User: My target is a CENP-V/GFA domain-containing protein.

Target sequence: MVDITINYLDCCDKPSLYTVKVIYESNHDLESLRICRNCGAYWFYRFHEYVSFYGDDDITVWYSPLTKDEAERIENAEDRPELSFLKNRESFMEDSQGVKKVKGQPDFPWS

Starting binder: MRRPVRLLLRRLRELLSRRRGVRVRIYAYKGNNGYIFYFEFDPDYPPTKEYEKDIKLELYRLFREFAKEHGIRFKFRFQ

Structure prediction before any mutation:
């Protein structure tokens, strides 16, 4: 269990996320439902690792805010839930260039 | 070994020592185009794949910060 502080999230003064449920995982991808320990806001988290033969590896992460009802739907799902409702959700993205706000989780075939 | 590389190794060890259930060896080699860092998880005590990815992200952030501050080129690899 890892307590991660993420300064650029805007749910409270000191966001600190805890994983509620791993939704999907493969060698280079992770999707999880997370909750802020300090304010109780829910976030959908996606991690993607880009592996390069010639250049440096790169990691991109996304944080999409969730309503309580959306988080409960994800938490209670028996299988990987349908997530297209996040397609246009204003989200934070962090990669090697820094952090920015984006629509949904771009560069992934389903968001 | 150059002083900035020794400082990076020190910070890497401090970061990893703060994480419960992580047993990692760090190897650093000087290559032609900078330093290459390898991380080897103890095969007898492997982290979960989620935890491994969280650790990778923290390490990646530290490497980016350090490269900007000290002009060190690097790659890191997990084995």
């Amino acid at each position: 269990m890892v307590d991660i502080t993420i300064n650029y999230l805007d749910c409270c003064d000191k966001p600190s996320l805890y994983t509620v449920k791993v939704i999907y995982e493969s060698n280079h991808d992770l999707e999880s439902l997370r909750i802020c320990r300090n304010c109780g806001a829910y976030w959908f988290y996606r991690f993607h690792e880009y592996v390069s033969f010639y250049g440096d590896d790169d990691i991109t992460v996304w944080y999409s805010p969730l309503t309580k009802d959306e988080a409960e739907r994800i938490e209670n799902a028996e299988d990987r839930p349908e997530l297209s409702f996040l397609k246009n959700r204003e989200s934070f993205m962090e990669d090697s260039q820094g952090v920015k706000k984006v629509k949904g989780q771009p560069d992934f075939p389903w968001s | 070994m150059r002083r900035p590389v020794r400082l990076l190794l020190r910070r890497l060890r401090e970061l990893l020592s703060r994480r419960r259930g992580v047993r990692v060896r760090i190897y650093a080699y000087k290559g032609n185009n900078g330093y290459i860092f390898y991380f080897e998880f103890d095969p007898d005590y492997p982290p979960t794949k989620e935890y491994e990815k969280d650790i990778k992200l923290e390490l990646y952030r530290l490497f980016r910060e350090f490269a900007k501050e000290h002009g060190i080129r690097f790659k890191f690899r997990f084995q």

Reply: All structures and binding outcomes here are computer predictions, not measurements.

User: Binder loop residue R19 has no steady target contact. Does R19→F make the association less stable?

Reply: No, it is predicted to become more stable. F19 rests against target V2, probably adding hydrophobic contact, although binder Y60 loses a hydrogen bond to target D58. This mutant becomes the current lead.

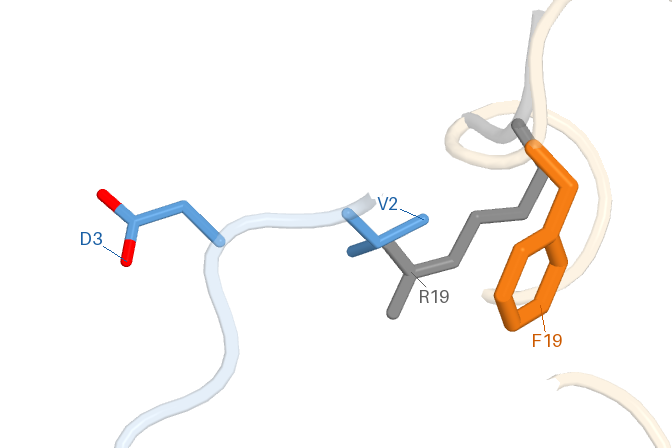
R19→F beside target V2 and D3, with the old side chain gray, the new one orange and target residues blue. These views use one predicted model apiece and draw its polar contacts as dashes; only those that persist from model to model count as bonds in the text.

User: Binder E58, in helix 2, touches target I4. I'm worried E58→Y might wreck binding. Should I be?

Reply: Yes, binding is predicted to worsen. Tyrosine still touches I4, so the contacts don't explain the drop. E58 stays.

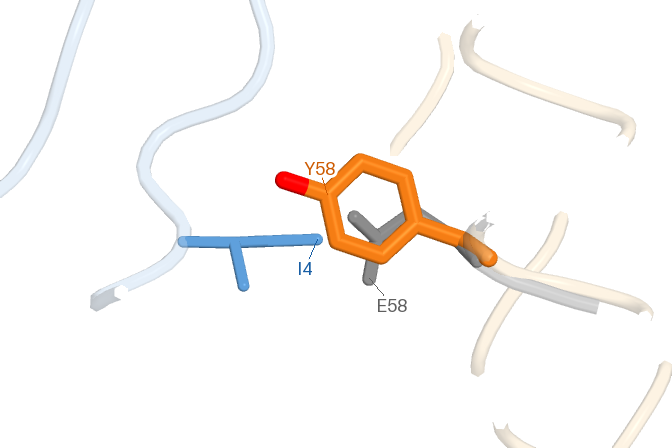
E58→Y beside target I4.

User: In helix 2, binder Y60 contacts target D57, D58 and I59, hydrogen-bonding to the backbone of the first two. With Y60→F, does the binder hold on any differently?

Reply: Yes, it is expected to hold on better. F60 gives up those bonds and lies against target D58, I59, D95 and S96. Binder F76 gains a backbone hydrogen bond to target D56, and binder F78 meets target D57. Dropping the hydroxyl may let the ring and nearby strand settle closer. This is now the current lead.

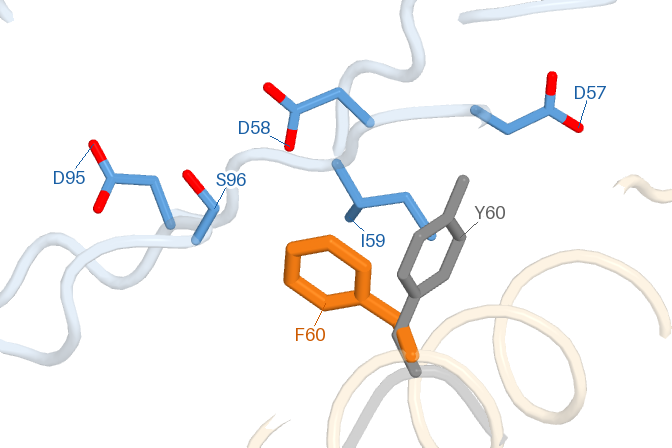
Y60→F among target D57, D58, I59, D95 and S96.

User: Along that helix, binder K49 touches target E25 and hydrogen-bonds to N27, while binder R61 bonds to target Y63 and E94. Would K49→Y/F60→S/R61→L make the binder better?

Reply: Probably not; predicted binding is far worse. The pose shifts: Y49 still meets target E25, but S60 and L61 only graze target I59 and E94, respectively. Binder R64 also loses its salt bridge to E94. Losing the ring and charge pairs plausibly hurts, though no replacement is isolated.

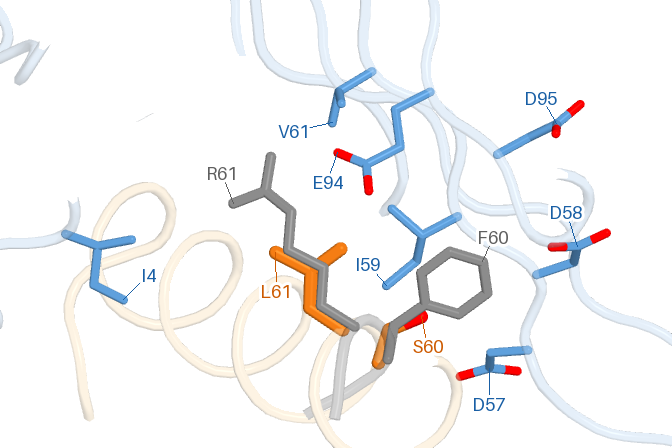
R61→L and F60→S near target I59, V61, E94 and D95.

User: Back at binder E58, which leans on target I4, can I order E58→V without worrying about losing binding?

Reply: No, predicted binding drops. Valine only brushes target V2 and I4. Binder D54 picks up I4, but binder R61 loses its hydrogen bond to target Y63 and its packing against E94. Since tyrosine also fares worse, glutamate's charge or flexible reach may matter.

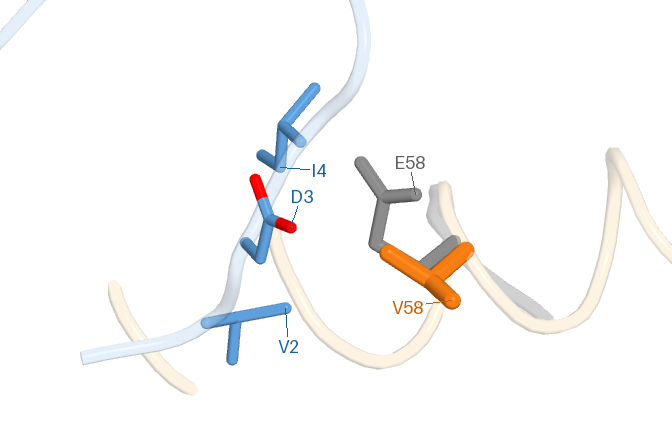
E58→V beside target V2, D3 and I4.

User: Binder E50, in helix 2, forms a salt bridge with target R34, hydrogen-bonds to T19 and E25, and touches L30. Binder F76, in strand 3, has that backbone bond to target D56. Which direction does binding move with E50→Y/F76→N?

Reply: Sharply downward, in the prediction. Y50 touches target M1 and V22 without the polar links, N76 has no steady partner, and binder E58 and F78 lose packing. Either replacement could be responsible.

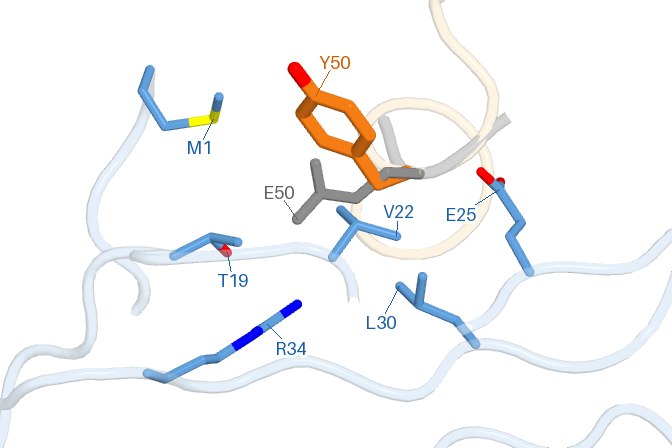
E50→Y among target M1, T19, V22, E25, L30 and R34.

User: Binder K75, in strand 3, rests on target D56. Does E50→Y/K75→R make the association less stable?

Reply: Yes, it is computed to be far less stable. R75 still touches D56. Y50 meets target V22 and L30 and keeps the backbone bond to E25, but loses T19 and R34. Those lost links are the likeliest cause in both E50→Y mutants, though neither isolates it.

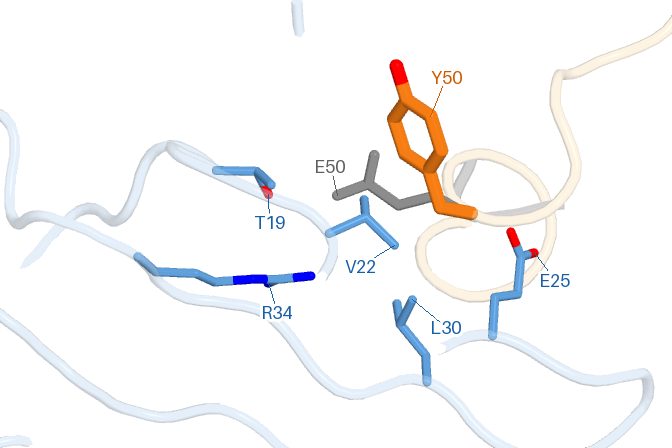
E50→Y among target T19, V22, E25, L30 and R34.

User: Binder L57, in helix 2, sits against target V61. Should I worry that L57→F might wreck binding?

Reply: Yes, binding is predicted to worsen. The ring reaches target I59 and E94 as well as V61, but binder R61 loses its bond to target Y63 and its packing against E94. The added bulk may crowd that arginine. L57 stays.

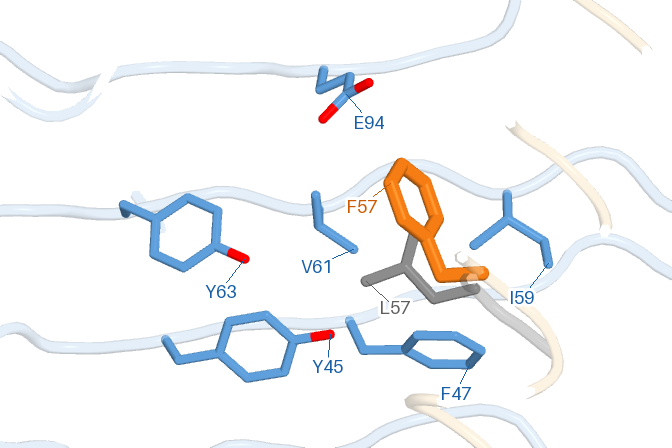
L57→F among target Y45, F47, I59, V61, Y63 and E94.

User: Binder F60 contacts target D58, I59, D95 and S96, and binder R77, in strand 3, bonds to the backbone of target F53. If we swap in F60→W/R77→K, does the hold change?

Reply: Yes, the modelled hold improves. W60 hydrogen-bonds to target D58 and spans I59, E94, D95 and S96. K77 bonds to the backbone of target S52 and G55 and forms a salt bridge with D57. Tryptophan's broad ring and NH donor could help, as could lysine's charge pairing. Both enter the current lead.

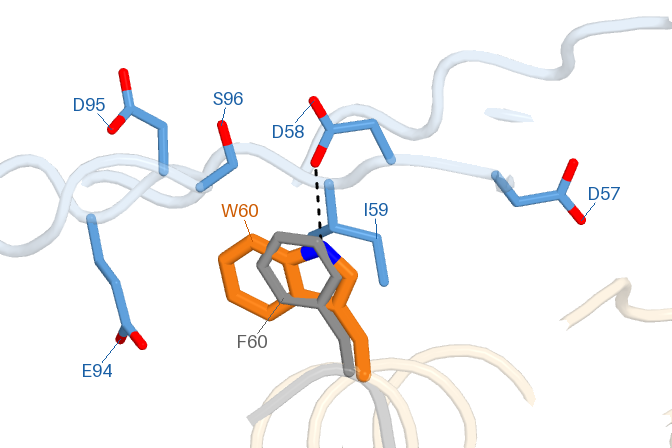
F60→W among target D57, D58, I59, E94, D95 and S96.

User: Binder K68, in helix 2, has no steady contact, and binder K75 touches target D56. Would K68→R/K75→H make the binder better?

Reply: Probably not; predicted binding looks about unchanged. R68 skims target S96, Q97 and G98. H75 hydrogen-bonds to target D56, while binder F76 loses packing there, so the effects may cancel. Neither replacement is kept.

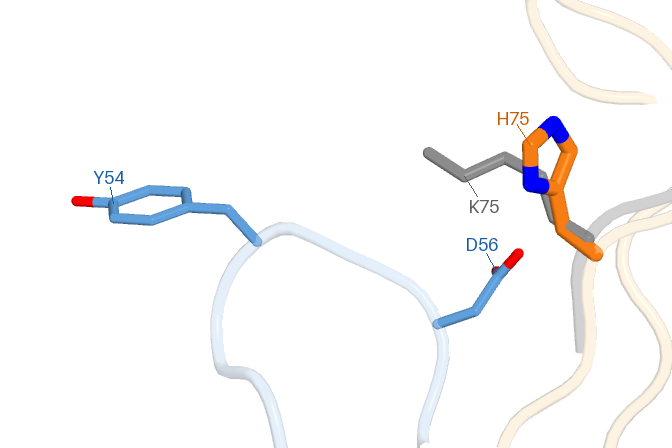
K75→H beside target Y54 and D56.

User: Binder K53, in helix 2, bonds to the backbone of target S26 and N27 and lies against H28, D29, L30 and F47. Binder A28, in strand 1, and K68 lack steady contacts. Can I order A28→V/K53→F/K68→R without losing binding?

Reply: Yes, binding is expected to improve. F53 loses the hydrogen bonds but keeps the packing partners, while V28 and R68 make no steady contact. A ring may suit target L30 and F47, though its contribution isn't isolated. All three join the current lead.

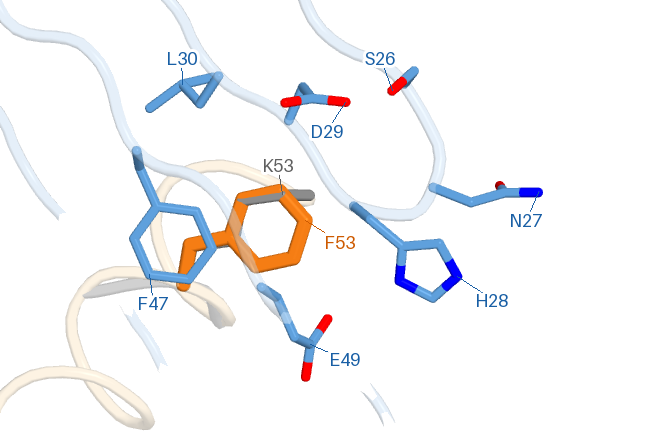
K53→F among target S26, N27, H28, D29, L30 and F47.

User: Binder K56, in helix 2, forms a salt bridge with target E49, and binder E58 touches target I4. Binder F78, in strand 3, meets target D57 through packing and a backbone bond. Which way does binding move with K56→T/E58→Y/F78→R?

Reply: Steeply downward, by prediction. T56 hardly reaches target E49 and I59, while Y58 still touches I4. R78 keeps the backbone bond and takes over the E49 bridge, but no longer packs against D57. The relocated bridge may be a poor substitute, and E58→Y is already unfavorable alone.

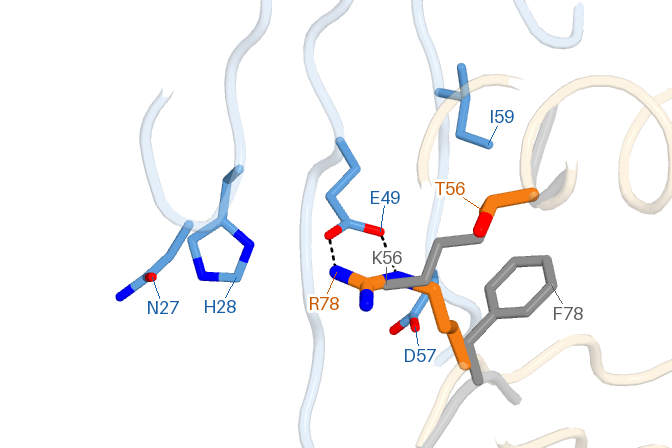
F78→R and K56→T near target N27, H28, E49, D57 and I59.

User: Binder R64, in helix 2, pairs with target E94 and bonds to the backbone of D95. Does R64→K make the association less stable?

Reply: No, predicted stability is about the same. Lysine keeps both links and touches target S96, suggesting that either long, positive side chain serves. The current lead keeps R64.

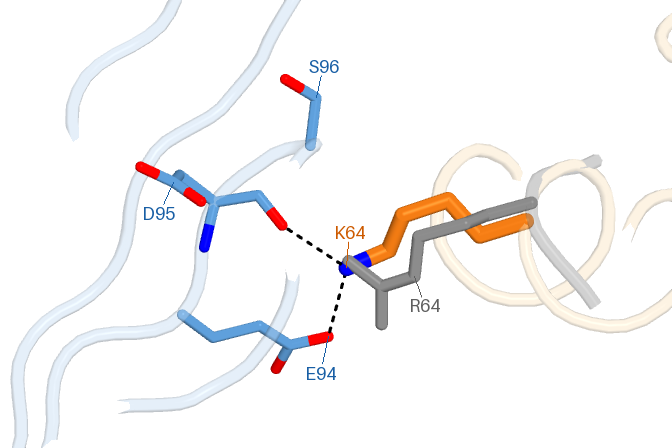
R64→K beside target E94, D95 and S96.

User: Binder K56 lies against target E49 and pairs with its charge. I'm worried K56→W might wreck binding. Should I be?

Reply: Yes, predicted binding is far worse. The mutant can't be placed reliably on the target, so its contacts are unknown. Losing the charge, adding bulk, or both could explain it.

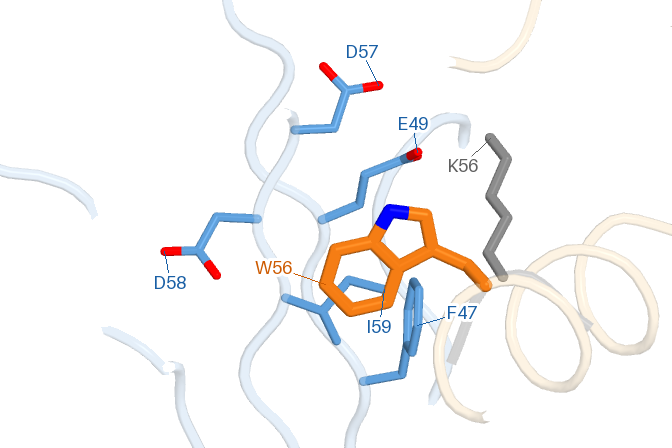
K56→W laid onto the earlier design's pose, near target F47, E49, D57, D58 and I59.

User: Binder K75 touches target D56, and binder F78 holds target D57. With K75→R/F78→K, does the binder hold on any differently?

Reply: Yes, its predicted hold weakens. R75 gains a salt bridge to D56, but K78 has no steady contact. Losing the ring's packing and the backbone bond may outweigh that gain, although neither replacement appears alone.

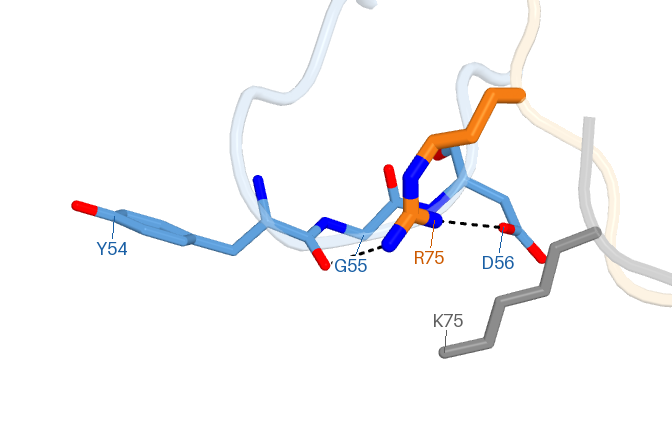
K75→R near target Y54, G55 and D56, with the old binder laid onto the new pose.

User: Binder K49 now rests against target E25 and N27. Would K49→M make the binder better?

Reply: Probably not; it looks worse in the prediction. M49 touches target E25 and S26, while binder F76 and K77 lose contacts with target D56 and D57. A positive charge may suit acidic E25 better, but that doesn't readily explain the distant losses.

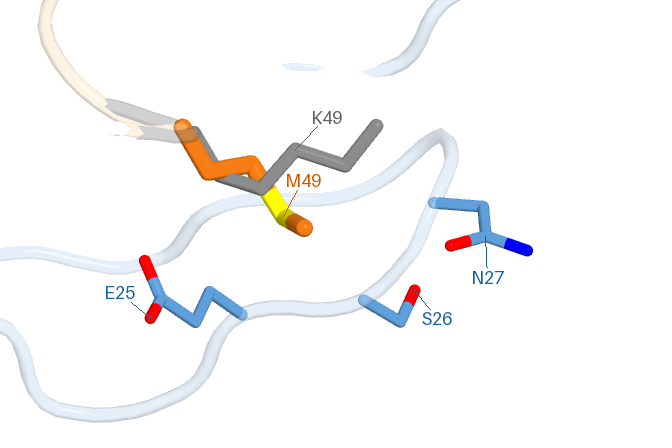
K49→M beside target E25, S26 and N27.

User: Which design comes out best overall?

Reply: The current lead, carrying R19→F/A28→V/K53→F/Y60→W/K68→R/R77→K. It is predicted to bind far better than the start, with a confidently modelled interface.

Final binder: MRRPVRLLLRRLRELLSRFRGVRVRIYVYKGNNGYIFYFEFDPDYPPTKEYEFDIKLELWRLFREFAREHGIRFKFKFQ

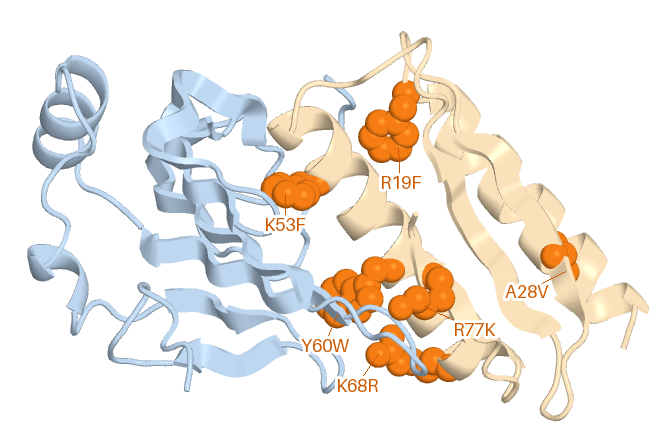
The whole final complex, with the target pale blue, the binder pale orange and side chains that differ from the start as orange spheres.

User: What does this target want from a binder?

Reply: The predictions favor complementary charges along helix 2: binder E50 and D54 against target R34, binder K56 against target E49, and binder R61 plus arginine or lysine at 64 against target E94. Strand 3 holds the target's acidic D56 and D57 through backbone bonds from binder F76 and F78 and a salt bridge from K77.

They also favor aromatic rings at particular binder positions: F19 on target V2, phenylalanine or tryptophan at 60 over target I59, and probably F53 by target L30 and F47. The support for W60, F53 and K77 comes only from combined replacements.

On the binder, they disfavor bulky rings at 56, 57 and probably 50, tyrosine or valine at 58, and methionine at 49. Mutants that remove the ring at 60 or 78 also fare worse, though always alongside other changes.